# Reviewing mutations in a minibinder against a Marinomonas acetyltransferase

The target was a GCN5-related N-acetyltransferase from Marinomonas, or possibly one domain of it. The site lay mostly on its strands and adjoining loops, where hydrophobic side chains sat among charged and polar ones. All structures and binding outcomes here were computed, and none was measured in an assay.

Target sequence: MTPILRTTELIDIDKITALNCMSNPFPWSDRLIKESILNRVSWVLESTSNDSDDGKVVAWLVASSICGQSELELVLVDKAERRKGYAESLLLVWKQWALEHQHDELQLEVRESNNGAIRLYKKMGFEEVGRRKNYYTNDSGKEAACLMSLFLK

Starting binder, 85 residues: MNEADLAEILSPEAVALIVALYENPELRTFEALYELADILEAHGHPDLAAEIREIVDDAIEDGESPDSAYHLVHRAVKHYLLENR

A model of the two together, with the target as the first chain:
Amino acid sequence: MTPILRTTELIDIDKITALNCMSNPFPWSDRLIKESILNRVSWVLESTSNDSDDGKVVAWLVASSICGQSELELVLVDKAERRKGYAESLLLVWKQWALEHQHDELQLEVRESNNGAIRLYKKMGFEEVGRRKNYYTNDSGKEAACLMSLFLK
Amino acid sequence: MNEADLAEILSPEAVALIVALYENPELRTFEALYELADILEAHGHPDLAAEIREIVDDAIEDGESPDSAYHLVHRAVKHYLLENR
């Protein structure tokens, strides 16, 4: 069953909170989720329930925009729904939105150990522009961030 | 968030330098990045200034280019802006 891709709405808060709780290793606070829906650009992939209003949000992407540059703040996919291309679908919508809104560049940071995400971002056309030592915390200490950009102009 | 919004948070002087460095890669020198930190400290942003100086100090120690340091500084400033909007 193909989920519905759409712009996030305030009524999605509880479903996004559930996704965040279950599938985000570094969960955002409820306040940050609500504030992000109100003040940032974001999209959901919503699965449909065949028998109720019980659809769930299976993926969420949120990005900020400052002066023609958009930064990925978070992309979440339900743990049970991974490897179905959902992250890529959301990233493509974000890129299309940025092009339509005359952005110069897309930006993101990712843990240097997150090889799966890095491969996906490179497939999308992102390239590494720097590394920030000791940016993230992990079980064995600290880990660098890989800073990536997609230049649209 | 537009340029006027950034100037209200950081100062017009800081934003002018940020814009110049973004638009003109040849201006991305270690000296310019330290100047940005000095401006930000003078306008009430000492934690951001300290972070910028740490980034630049590390880049010099590691033999990295000023352009590479610029990208890290640029991201640190944007993260700071999102936290203080």

The helical binder laid its fifth helix across the site, with its N-terminus beside target I66 and C67 and its fourth helix facing target R132 and K133. Each step put one mutation into the incumbent, the best design up to that point, and was compared with it.

## Step 1: N2S

N2S ranked far worse. Binder N2, in the N-terminal loop, had only grazed target C67, yet with serine the binder could not be placed reliably. So slight a contact did not explain the loss.

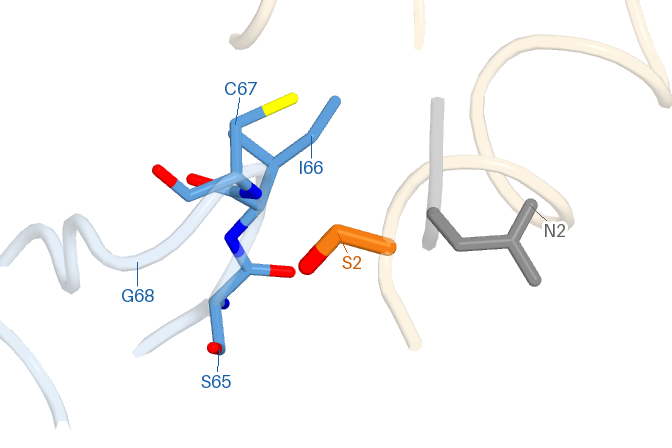
N2S beside target S65, I66, C67 and G68, with the old side chain in gray, the new one in orange and target residues in blue. Only one of the repeated predictions is pictured each time, with dashes for its possible hydrogen bonds; a bond that most other predictions lack is treated as absent in the text.

## Step 2: L6E

Predicted affinity fell steeply with L6E. The first-helix leucine had rested against target I66 and C67, and glutamate left the binding position uncertain. A charge was probably a poor match for that nonpolar pair.

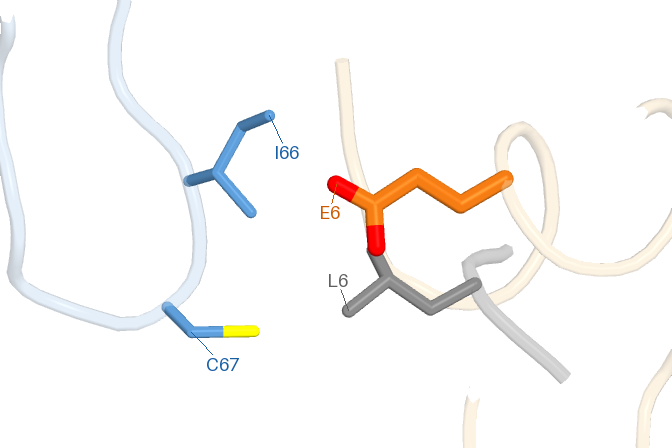
L6E with target I66 and C67.

## Step 3: L10F

L10F ranked far better and became the incumbent. Neither residue at this loop position held a steady target contact, but the pose shifted. Binder N2 settled against target C67 and took over the backbone hydrogen bonding to it from binder M1, which now bonded to target D104. Binder M1 and L6 both lost touch with target I66. The benefit was presumably indirect, perhaps from the larger ring reseating the binder's N-terminal segment.

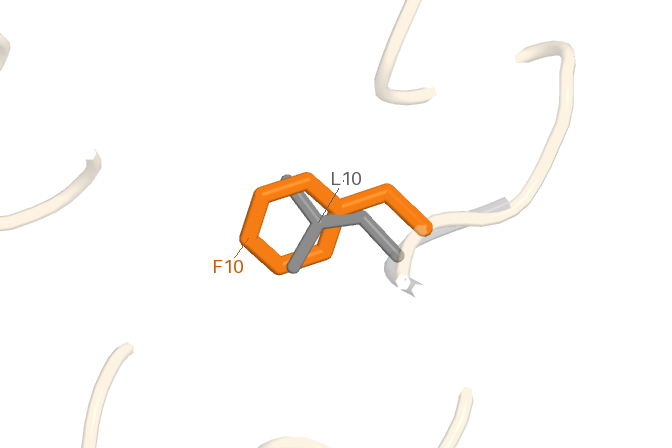
L10F with the old binder laid onto the new pose, and no target residue near enough to draw.

## Step 4: H71Y

H71Y was predicted to weaken binding greatly. The fifth-helix histidine had lain against target V129, and tyrosine yielded no dependable complex. The longer side chain may have suited that spot poorly.

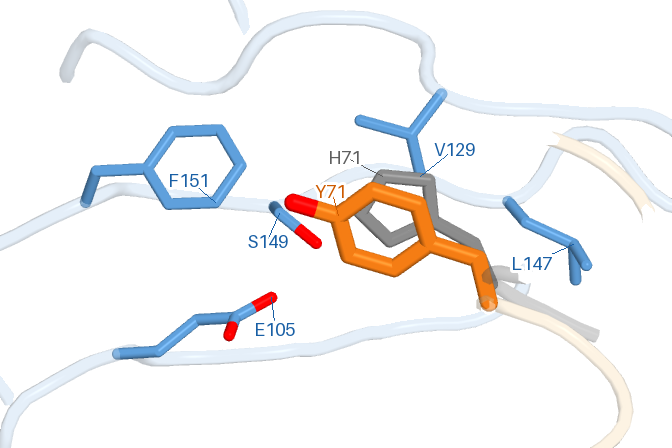
H71Y among target E105, V129, L147, S149 and F151.

## Step 5: L82F

The L82F variant was a much poorer predicted binder. Leucine, late in the fifth helix, had nestled against target S64 and I66, whereas phenylalanine left the docking unresolved. Both are hydrophobic, so shape or bulk was the likelier problem.

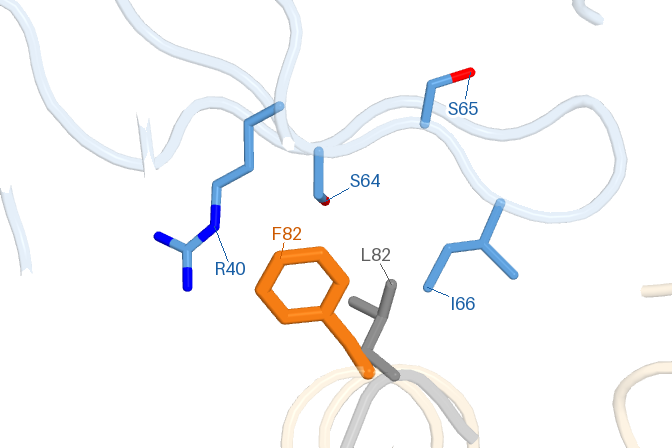
L82F near target R40, S64, S65 and I66.

## Step 6: R75T

R75T was computed to be highly unfavorable. From the fifth helix, arginine had formed salt bridges with target E71 and E109 and leaned on target L147. Short, neutral threonine only brushed E109 and L147. Binder K78 gained a hydrogen bond to target Q107, apparently too little to replace the charge pairing.

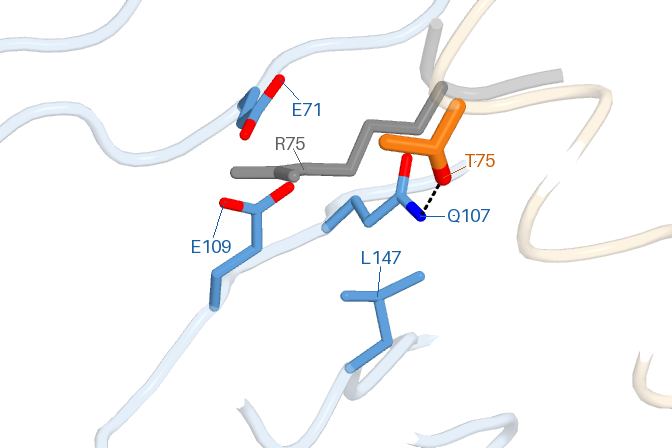
R75T with target E71, Q107, E109 and L147.

## Step 7: S68I

With S68I, the design ranked far worse. This fifth-helix serine had hydrogen-bonded to the backbone of target R131, and the variant had no trustworthy placement. Isoleucine lacks the hydroxyl and adds bulk, and either could have spoiled a close approach to the strand.

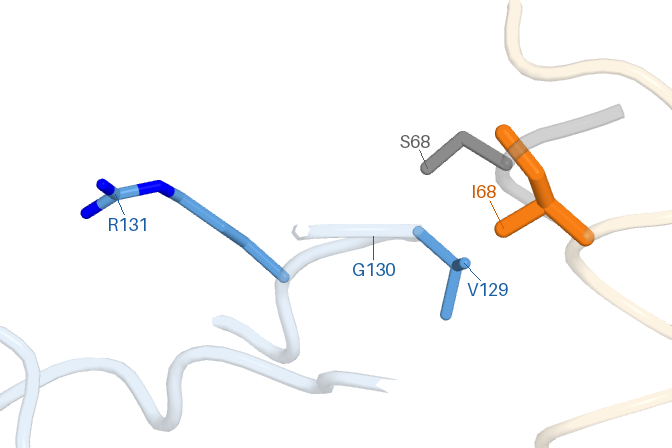
S68I alongside target V129, G130 and R131.

## Step 8: D5W

D5W brought a large fall in predicted affinity. In the first helix, aspartate had touched target I66 and C67 and hydrogen-bonded to the C67 backbone. With tryptophan, no clear binding mode emerged, suggesting that a compact hydrogen-bond acceptor mattered more here than hydrophobic surface.

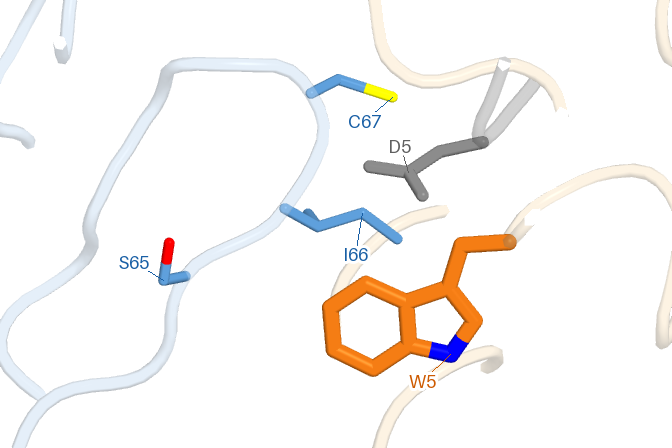
D5W next to target S65, I66 and C67.

## Step 9: D62Q

D62Q also ranked far worse. The fourth-helix aspartate had sat against target K133, and glutamine left the pose in doubt. Losing a negative charge beside the lysine was a plausible cause, although the incumbent showed no salt bridge between them.

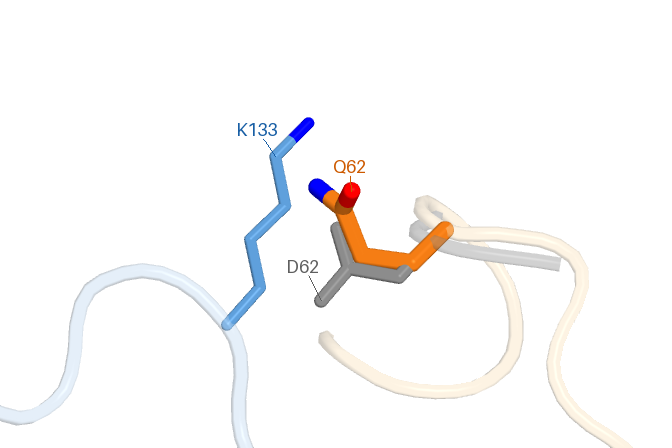
D62Q and target K133, with the variant laid onto the earlier design's pose.

## Step 10: L40V

L40V left predicted affinity about the same and was not kept. Neither side chain at this third-helix position engaged the target steadily, which probably explained the tolerance. Elsewhere, binder L82 lost contact with target S64 at no evident cost.

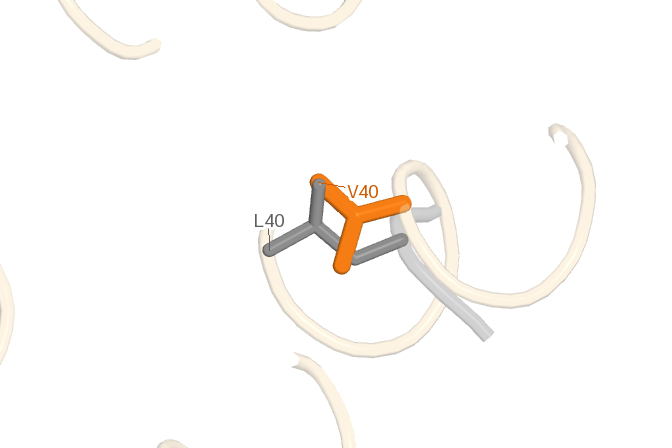
L40V, with no target residue close enough to be shown.

## Step 11: Y22H

Y22H made a far poorer predicted binder. Tyrosine had reached from the second helix to lie against target Q69, and with histidine the complex was poorly defined. The smaller ring may have fallen short of the glutamine.

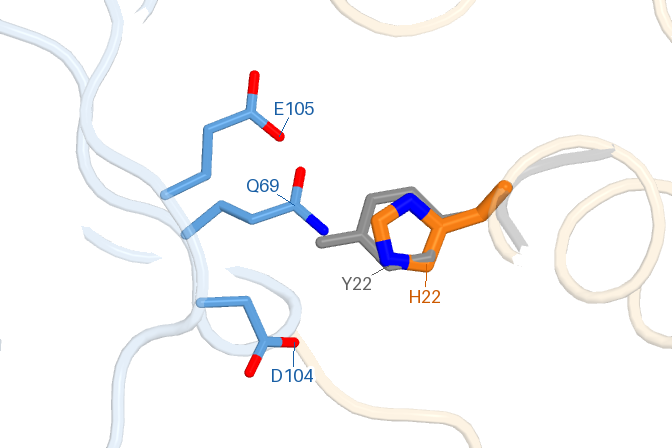
Y22H with target Q69, D104 and E105, the variant laid onto the earlier design's pose.

## Step 12: E54Y

Binding was predicted to weaken sharply with E54Y. The fourth-helix glutamate had only skimmed target R132, and tyrosine made no lasting contact. Binder D58 lost its salt bridge with R132. Binder D62 gained one with target K133, binder Y22 bonded to target E105, and binder H74 pressed against target Q69, but these did not compensate. The result suggested that acidic residues were useful around R132.

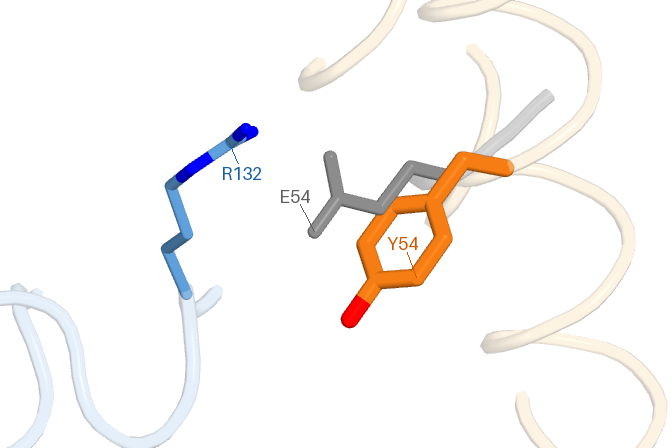
E54Y beside target R132.

## Step 13: H74W

H74W was predicted to strengthen binding and joined L10F in the incumbent. The fifth-helix histidine had hydrogen-bonded to target Q69. Tryptophan kept such a bond and also lay against target C67 and Q69, so the indole seemed to add coverage without sacrificing the polar link. Binder Y22 traded its packing against Q69 for a hydrogen bond, and binder K78 bonded to target Q107.

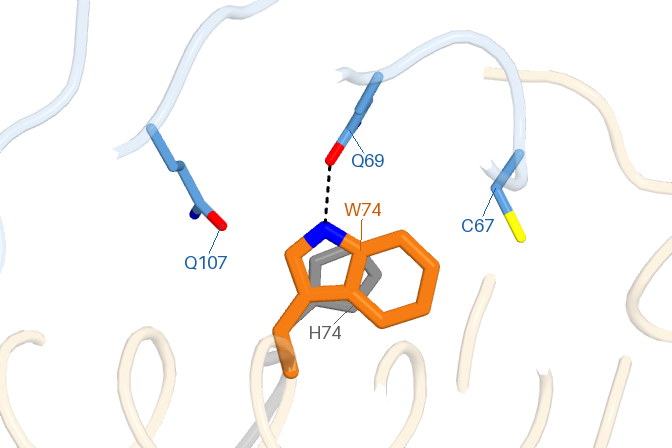
H74W with target C67, Q69 and Q107.

## Step 14: H71Y

Repeated on the new incumbent, H71Y again ranked far worse. This time tyrosine kept histidine's contact with target V129, and binder D62 gained a backbone hydrogen bond to target K133. These contacts did not account for the loss, but histidine was preferred in both backgrounds.

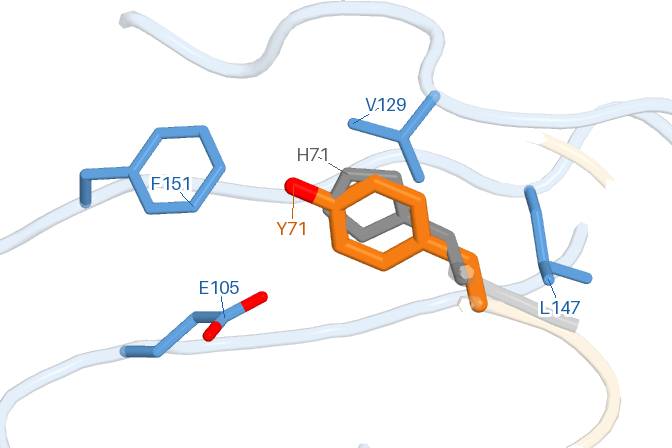
H71Y near target E105, V129, L147 and F151.

## Step 15: L81F

L81F was computed to be strongly unfavorable. This fifth-helix leucine had rested on target I66, and phenylalanine gave no convincing arrangement of the two proteins. As at binder position 82, a rigid ring appeared to fit less well than a branched aliphatic chain.

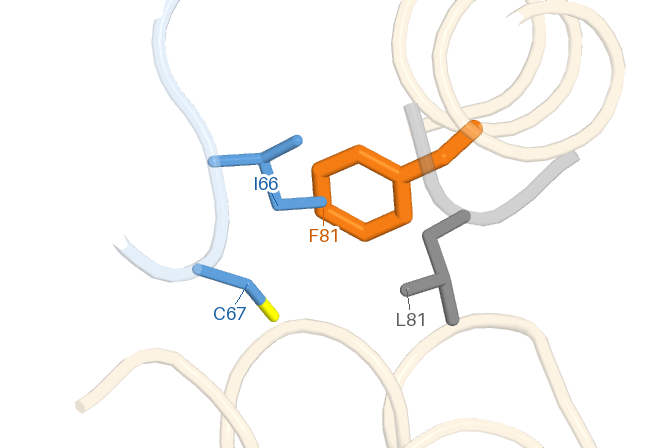
L81F against target I66 and C67.

## Step 16: R75Y

Predicted affinity dropped a long way with R75Y. Tyrosine still touched target E71, E109 and L147, but hydrogen bonds replaced arginine's salt bridges to the glutamates. Binder E51 gained a salt bridge with target R132, and binder L72 met target R131. Meanwhile, binder S68, K78 and L82 lost contacts with target R131, Q69 and S64, respectively. Together with R75T, this pointed to a need for positive charge, since reach and hydrogen bonding were not enough.

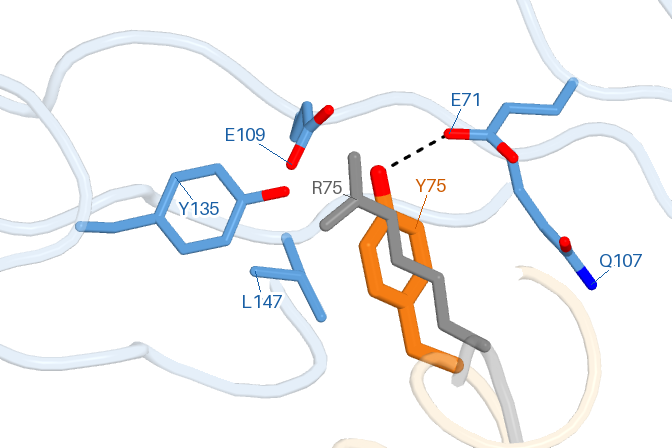
R75Y among target E71, Q107, E109, Y135 and L147.

## Step 17: D5Y

The D5Y design ranked far worse. Tyrosine kept aspartate's contact with target I66 but lost both the packing against target C67 and the hydrogen bond to its backbone. Binder N2 also lost its backbone bond to C67. In line with D5W, an aromatic residue here seemed to loosen the N-terminal hold on that loop.

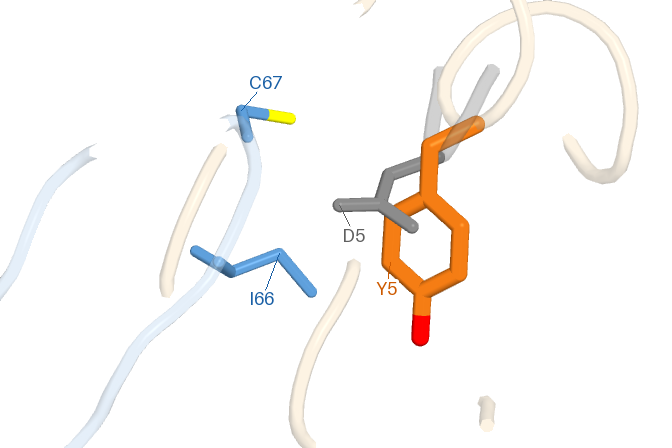
D5Y with target I66 and C67.

## Step 18: L72W

L72W gave a better predicted binder and became the incumbent. The fifth-helix leucine had touched target R132 and L147. Tryptophan kept those contacts and spread over target G130, R131, Y135 and A145, a broad surface that probably suited the flat indole. The gain came even though binder R75 stopped packing against target E109 (their salt bridge remained), binder L82 left target S64, and binder R85 lost a hydrogen bond to the backbone of target S65.

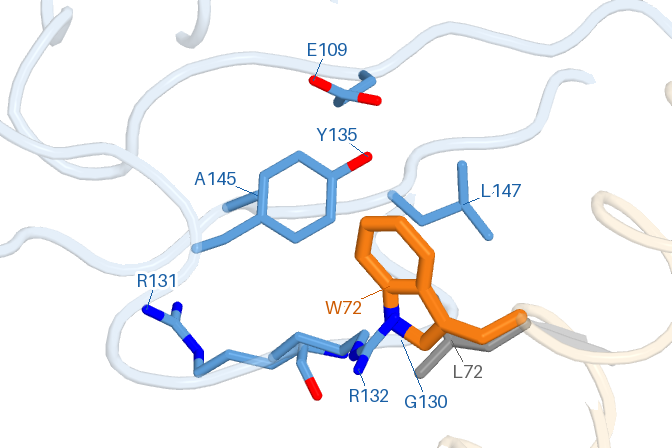
L72W amid target E109, G130, R131, R132, Y135, A145 and L147.

## The design with L10F+H74W+L72W

The best design overall carried L10F+H74W+L72W. It ranked far better than the start, and its interface was predicted with confidence.

Final sequence: MNEADLAEIFSPEAVALIVALYENPELRTFEALYELADILEAHGHPDLAAEIREIVDDAIEDGESPDSAYHWVWRAVKHYLLENR

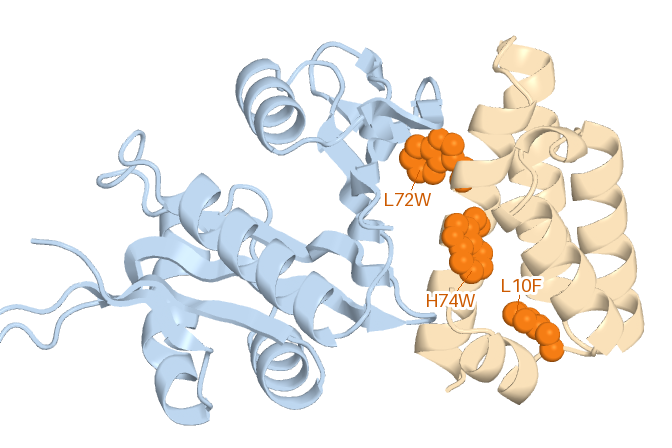
The whole final complex, with the target in pale blue, the binder in pale orange and side chains that differ from the start as orange spheres.

## What this target wants from a binder

The predictions favored a fifth helix that carried most of the interface. They preferred tryptophan at binder position 72, over target G130 to R132, Y135, A145 and L147, and at 74, against target C67 and Q69. Binder position 75 needed arginine's charge for target E71 and E109. Binder S68 and H71 supplied compact polar groups that bonded to the backbone of target R131 and V129, while binder L81 and L82 covered target I66. Binder K78 and H79 added hydrogen bonds but were never varied.

Around that helix, the predictions favored keeping binder N2, D5 and L6 against target C67, binder Y22 by target Q69, and acidic residues at binder 54, 58 and 62 facing target R132 and K133, though 58 itself was untested. Phenylalanine at binder position 10 helped without a steady target contact.

Aromatic bulk was no general remedy. The predictions argued against the aromatic replacements tried at binder positions 5, 54, 71, 75, 81 and 82, and against putting an acid at 6, isoleucine at 68 or a neutral residue at 75. At the interface, larger rings paid off where they kept the existing contacts and covered more of the target.